# Mutating a helical minibinder against a Sneathia PRD domain

The target was a PRD domain-containing protein from Sneathia, possibly represented here by a single domain. The binding site ran mostly across helices and took in a few loop residues.

Target sequence: MNELINRLNLLLKSGVLHEENMKTVLNMLNYLKEKYDLNLTEENSSMLVTHIAMYLERKDKESIEGLDIDSLNELKESKKYTLALQIIQNLEKDVLGPINDSEKTFILAHLINFLEGVDRV

The starting binder, 79 residues long: GIEELKKQAEEMKIKQEEAEAEPNKSEAEHVKMMFANGDKAKLEKIREEAIASMLKHGIAYIKALVEHRMLKRQIKALQ

The predicted pose of the binder on its target:
Amino acid sequence: MNELINRLNLLLKSGVLHEENMKTVLNMLNYLKEKYDLNLTEENSSMLVTHIAMYLERKDKESIEGLDIDSLNELKESKKYTLALQIIQNLEKDVLGPINDSEKTFILAHLINFLEGVDRV
Amino acid sequence: GIEELKKQAEEMKIKQEEAEAEPNKSEAEHVKMMFANGDKAKLEKIREEAIASMLKHGIAYIKALVEHRMLKRQIKALQ
């Protein structure tokens, strides 16, 4: 559990991650646990959580180019696609604020991969 | 044919695994540089480089992950 928190604390103490965004990431972790019973750990979600933390640090600057249409069509093939979309919408509403479409494509891919991993256990 | 798709899927899985490992190493290196540097202007540059590097590796990871999924789907369709 706490390897992920240790990672986030190192980013915070170094100055890469600011306090307000660290709070938002921690809120996201608690939100996913409380609302969806999803436990994010270093092993299952380090890439997802790191992406969100870095997204928060750059969201008011330039957005990245999103995944191409072939990639998006592949993500739609996941049984977790509809759930991932619902989670992103709720995260926008309750935790992260509005996320532009290009940024959502990467978050969606991360989240689908995480959700598929939960089923393998 | 199916043999070429299997080769491409193997290559993409390797890229995915490499991209997953590299963000951890890049993060650790940039964090060490942030702690070692006291100059505010240099600290902001190092911070921007850290964010860009983690973003670059995270993008590579996701692109490899999705491409690997597409290749596996194509292989399954031929079997």

The binder's first helix lay along the target's Arg7 to Gly15, while its second stretched from the Val16 loop past Met54 and His110 to an acidic patch around Glu74. All structures and outcomes here were computed, not measured. Each candidate was built from the best design so far, the incumbent, and compared with it. Mutations always refer to the binder and came in groups, so individual contributions can only be inferred.

## Arginine 47 to asparagine, valine 66 to phenylalanine, arginine 69 to lysine

Engagement of the target by this variant was predicted to wane sharply. The binder's Arg47 had hydrogen-bonded to the target's His18 and the backbone of Gly15 and Val16, and formed a salt bridge with Glu57. Binder Val66 had rested against target Ser71 and Glu74, and binder Arg69 had paired with Glu74 and Glu116. The candidate could not be placed reliably, so its contacts are unknown, though asparagine is probably too short to reproduce Arg47's network.

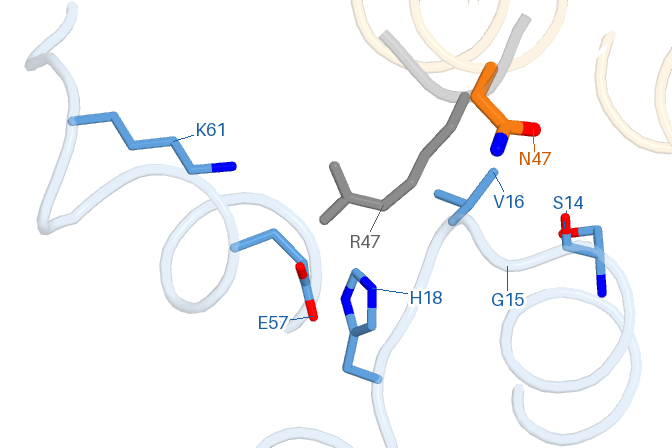
Arginine 47 to asparagine near target Gly15, Val16, His18 and Glu57, with the old side chain gray, the new one orange and target residues blue. Each close-up shows one of several predicted models, with close polar atoms joined by dashes; the text goes by what most predictions agree on, which may be fewer bonds.

## Histidine 57 to asparagine, glycine 58 to phenylalanine, methionine 70 to isoleucine

With these mutations, predicted binding stayed about level, and the incumbent remained. Binder Phe58 reached the target's Met47, Thr50 and His51, where glycine had only grazed Met47. Binder position 57 made no consistent contact either way, and Ile70 kept methionine's contacts with target Asp70 and Glu74. Losses elsewhere, at target Ile64 and Phe106, may have offset the added packing.

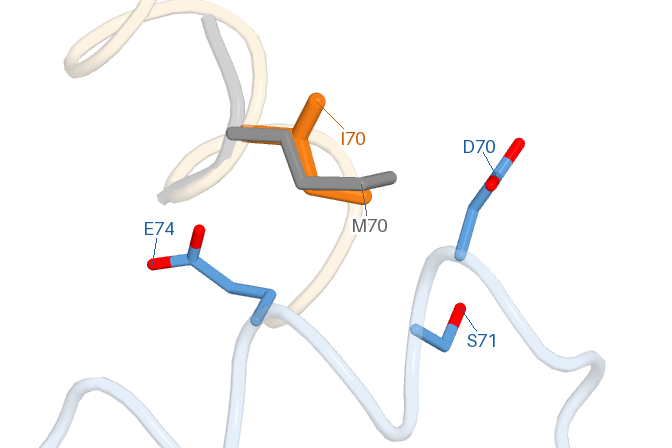
Methionine 70 to isoleucine beside target Asp70, Ser71 and Glu74.

## Glutamate 27 to isoleucine, valine 31 to threonine, methionine 54 to isoleucine

These changes greatly strengthened modelled binding, and all three entered the new incumbent. Binder Ile27 gave up a salt bridge with target Arg7 but stayed against Leu11, a natural partner for a nonpolar side chain. Binder Thr31 kept target Ser14 and added Leu10, which the binder's Phe35 now also reached. Binder Ile54 lost target Leu11 but held Met54, and neighboring Leu55 gained target His51 and Met54. Better seating on these largely hydrophobic surfaces is a plausible explanation.

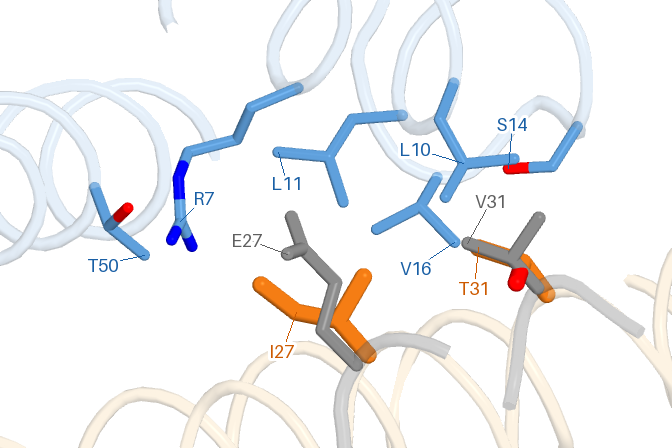
Valine 31 to threonine and glutamate 27 to isoleucine near target Arg7, Leu10, Leu11 and Ser14.

## Arginine 47 to tyrosine, leucine 55 to glutamine, isoleucine 59 to glutamate

The variant's predicted engagement fell steeply. Binder Tyr47 touched only target Ser14, abandoning arginine's hydrogen bonds and salt bridge. Binder Gln55 kept target Met54 but lost His51 and Arg58. Binder Glu59 lay against target Ile64 as well as isoleucine's partner Phe106, probably poor surroundings for a charge.

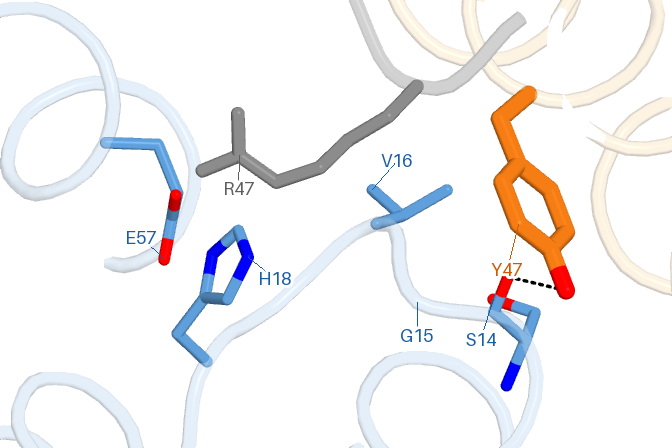
Arginine 47 to tyrosine with target Ser14, Val16, His18 and Glu57.

## Glutamate 20 to proline, threonine 31 to tryptophan, methionine 34 to isoleucine

Here computed binding went down a long way. Binder Trp31 traded target Leu10 for Gly15 while keeping Ser14, Ile34 lost methionine's hold on Ser14 and Gly15, and Pro20 lost a faint contact with target Met47. The binder's Asn24 hydrogen bond to target Arg7 also vanished. Tryptophan's bulk or proline's disruption of the backbone could have unseated the first helix.

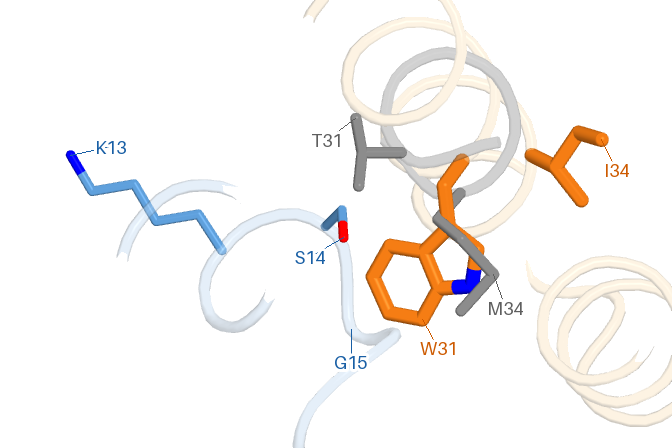
Threonine 31 to tryptophan and methionine 34 to isoleucine near target Lys13, Ser14 and Gly15, with the old binder overlaid on the new pose.

## Glutamate 20 to aspartate, alanine 50 to serine, leucine 55 to valine

This set weakened predicted binding severely. Binder Ser50 only brushed target Val16, where alanine had packed, and the shorter Val55 kept target Met54 and Arg58 but missed His51. Binder position 20 remained marginal, and the first helix lost target Leu10. Thinner nonpolar packing may have outweighed a new salt bridge between binder Glu44 and target Lys61.

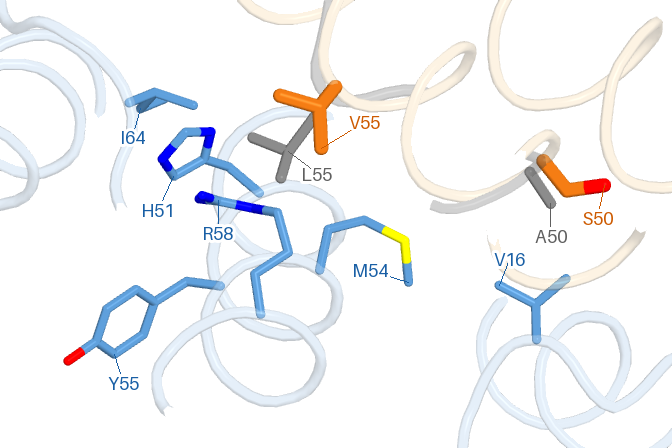
Leucine 55 to valine and alanine 50 to serine near target Val16, His51, Met54 and Arg58.

## Leucine 55 to methionine, tyrosine 61 to phenylalanine, leucine 65 to alanine

Engagement was expected to weaken with this candidate. Binder Met55 kept leucine's partners, and Phe61 still met target Met47 and His110. Binder Ala65, however, scarcely reached target Asn113, which leucine had covered. That truncation may have mattered, as may the binder's Phe35 slipping off target Leu10 and Ser14.

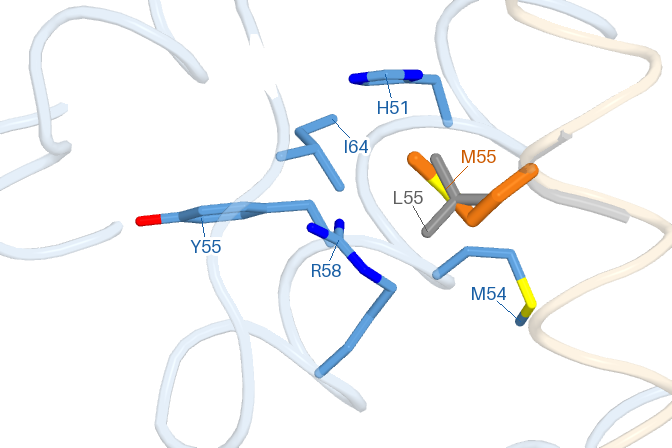
Leucine 55 to methionine beside target His51, Met54 and Arg58.

## Glutamate 20 to aspartate, leucine 55 to serine, arginine 69 to glutamine

Predicted binding went down. Binder Ser55 hydrogen-bonded to target Arg58 but no longer packed against His51 or Met54, and Asp20 made no lasting contact. Neutral Gln69 on the binder still touched target Glu74 but forfeited the salt bridges to Glu74 and Glu116. The new hydrogen bond apparently could not repay the lost packing and charge pairing.

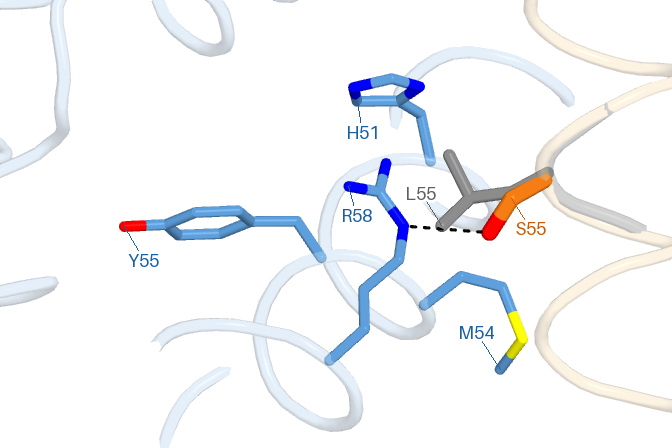
Leucine 55 to serine with target His51, Met54 and Arg58.

## Glutamate 20 to arginine, isoleucine 54 to threonine, valine 66 to threonine

These mutations greatly weakened modelled binding. Binder Arg20 gained a hydrogen bond to the backbone of target Glu43, and Thr66 gained one to Ser71 while trading Glu74 for Leu75. Binder Thr54 still touched target Met54, but adjacent Leu55 lost His51 and Met54. A hydroxyl in that hydrophobic center may have cost more than the peripheral bonds returned.

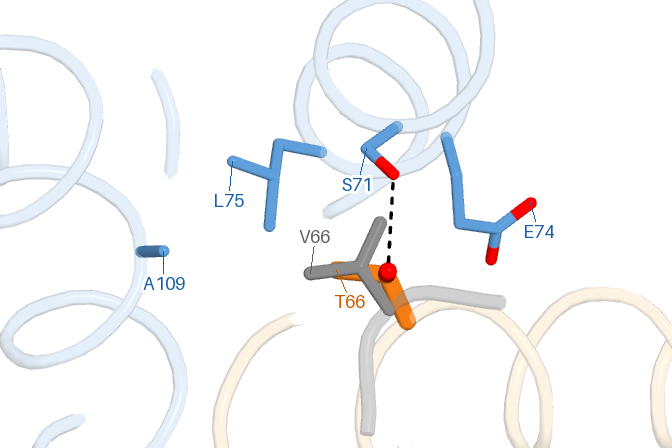
Valine 66 to threonine near target Ser71, Glu74 and Leu75.

## Proline 23 to valine, methionine 70 to isoleucine, lysine 76 to arginine

Predicted engagement intensified, and the three mutations were carried into the new incumbent. The contacts explain little. Binder Val23 met target Met47 as proline had, Ile70 stayed on target Asp70 and Glu74, and position 76 remained out of steady contact. The only addition was binder Ile59 against target Ile64. Replacing a proline inside a helix may have steadied it.

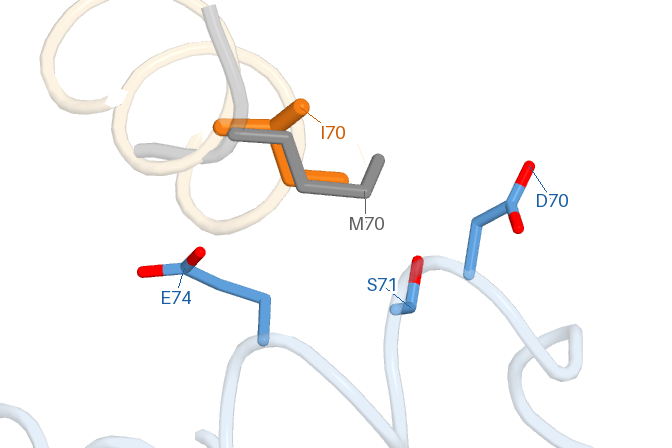
Methionine 70 to isoleucine with target Asp70, Ser71 and Glu74.

## Lysine 63 to glutamate, leucine 65 to methionine, isoleucine 70 to methionine

Computed binding stayed roughly put, and the incumbent stood. Binder Met65 added target Ala109 to Asn113, while position 63 remained at the fringe near target Leu67. Restoring the binder's Met70 preserved contact with target Asp70 and Glu74, suggesting that either side chain served there.

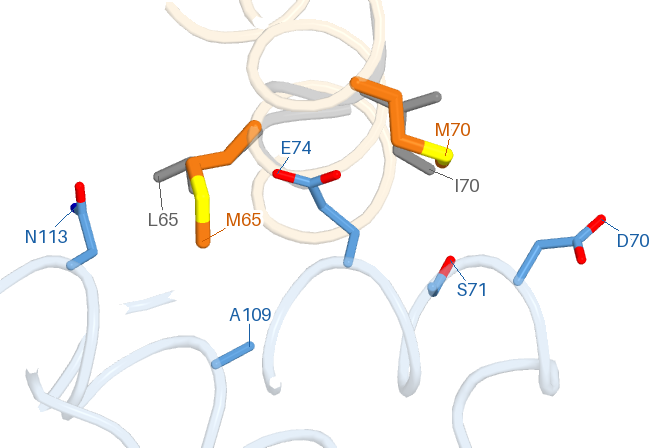
Isoleucine 70 to methionine and leucine 65 to methionine near target Asp70, Glu74, Ala109 and Asn113.

## Arginine 47 to glutamine, isoleucine 51 to valine, isoleucine 54 to valine

This trio left predicted binding much as it was and was not kept. Binder Gln47 lost the hydrogen bonds to target Gly15 and His18, but kept the one to Val16's backbone and replaced the Glu57 salt bridge with a hydrogen bond. A long polar side chain thus seemed sufficient without a charge. Both binder valines retained the isoleucines' contacts, including target Met54.

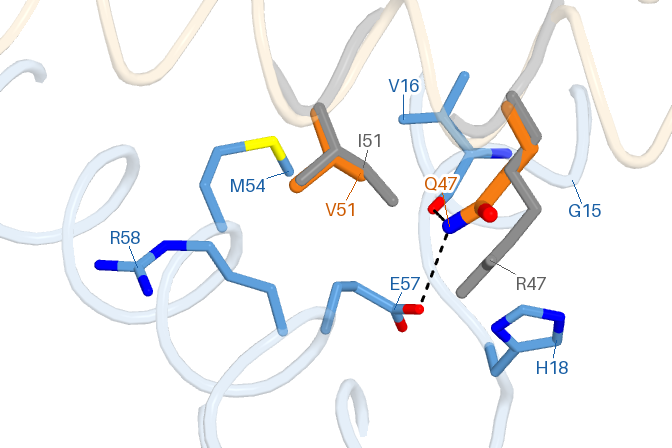
Arginine 47 to glutamine and isoleucine 51 to valine near target Val16, His18, Met54 and Glu57.

## Tyrosine 61 to valine, valine 66 to tryptophan, isoleucine 70 to histidine

The variant's modelled engagement waned. Binder Trp66 left target Ser71 but spread across Glu74, Leu75, Ala109 and Ile112, hydrogen-bonding to Ala109's backbone. Binder His70 lost target Asp70 and hydrogen-bonded to Glu74, while Val61 lost target His110. Contacts with target Leu10 and His51 also disappeared, so the local gains may have come with a poorer overall fit.

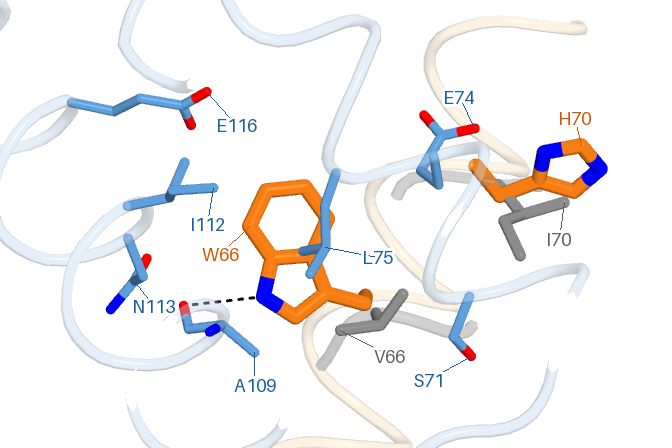
Valine 66 to tryptophan and isoleucine 70 to histidine near target Glu74, Leu75, Ala109 and Ile112.

## Glutamate 20 to arginine, leucine 55 to glutamate, valine 66 to phenylalanine

Expected binding hardly moved, so the incumbent stayed. Binder Glu55 exchanged leucine's packing for a salt bridge with target Arg58. Binder Phe66 left target Ser71 for Leu75 and Ala109, keeping Glu74, and Arg20 stayed on target Met47. The charge pair or the aromatic packing may have compensated for losing leucine.

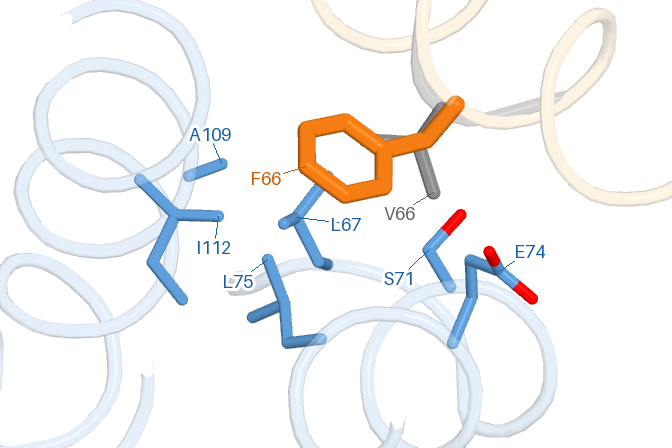
Valine 66 to phenylalanine beside target Ser71, Glu74, Leu75 and Ala109.

## Phenylalanine 35 to leucine, glutamate 48 to glutamine, tyrosine 61 to arginine

These substitutions left predicted binding about the same and were not carried forward. Binder Leu35 kept target Ser14 but lost Leu10 and Lys13, Arg61 kept target Met47 but lost His110, and position 48 still only skimmed target Lys61. The contacts do not clearly explain why these losses were tolerated.

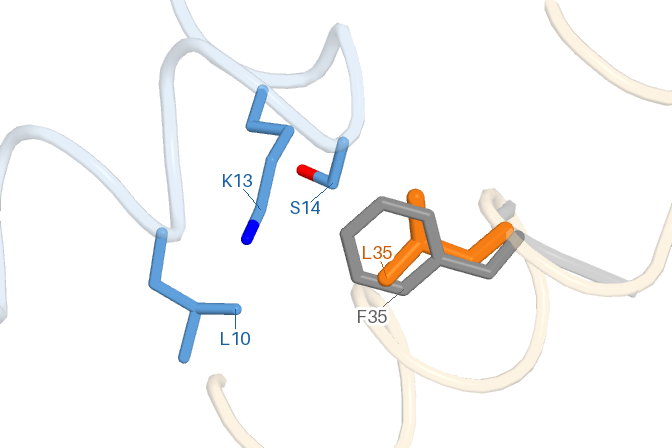
Phenylalanine 35 to leucine near target Leu10, Lys13 and Ser14.

## Phenylalanine 35 to lysine, arginine 47 to leucine, isoleucine 59 to tyrosine

Predicted engagement dropped sharply. Binder Lys35 made no stable contact, and Leu47, whose side chain cannot hydrogen-bond, merely touched target Gly15. Binder Tyr59 added target His51 and a hydrogen bond to Glu103, apparently too little to offset those losses.

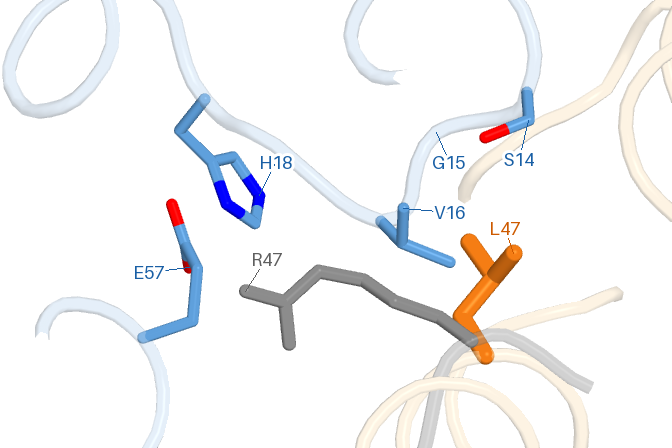
Arginine 47 to leucine with target Gly15, Val16, His18 and Glu57.

## The best design and what the predictions favor

The best design carried Val23, Ile27, Thr31, Ile54, Ile70 and Arg76. It had a confidently modelled interface and was predicted to bind far better than the start.

Its sequence: GIEELKKQAEEMKIKQEEAEAEVNKSIAEHTKMMFANGDKAKLEKIREEAIASILKHGIAYIKALVEHRILKRQIRALQ

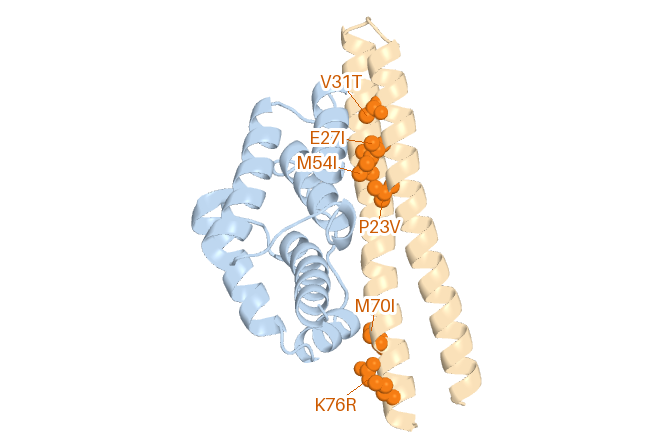
The final complex, with the target pale blue, the binder pale orange and side chains differing from the start as orange spheres.

The predictions favored a long hydrogen-bonding side chain at binder position 47, arginine or glutamine, facing the target's Val16 loop and Glu57. Around target Met54 they favored isoleucine or valine at binder positions 51 and 54, and leucine at 55, where only glutamate appeared as a replacement in a candidate that held level. Along target Leu10 to Gly15, they favored the binder's Ile27, Thr31 and Met34, with a hydrophobic residue at 35. Farther along, the best design used Ile59 against target Phe106, Leu65 against Asn113, and Arg69 and Arg73 against the acidic patch.

Given the grouped mutations, the warnings are tentative. The predictions argued against asparagine, tyrosine or leucine at binder position 47, small polar residues at 50, 54 or 55, tryptophan at 31, proline in the first helix, and removing the charge at 69. Extra hydrogen bonds at the edges did not rescue candidates that gave up central packing or the hold on the target's loop.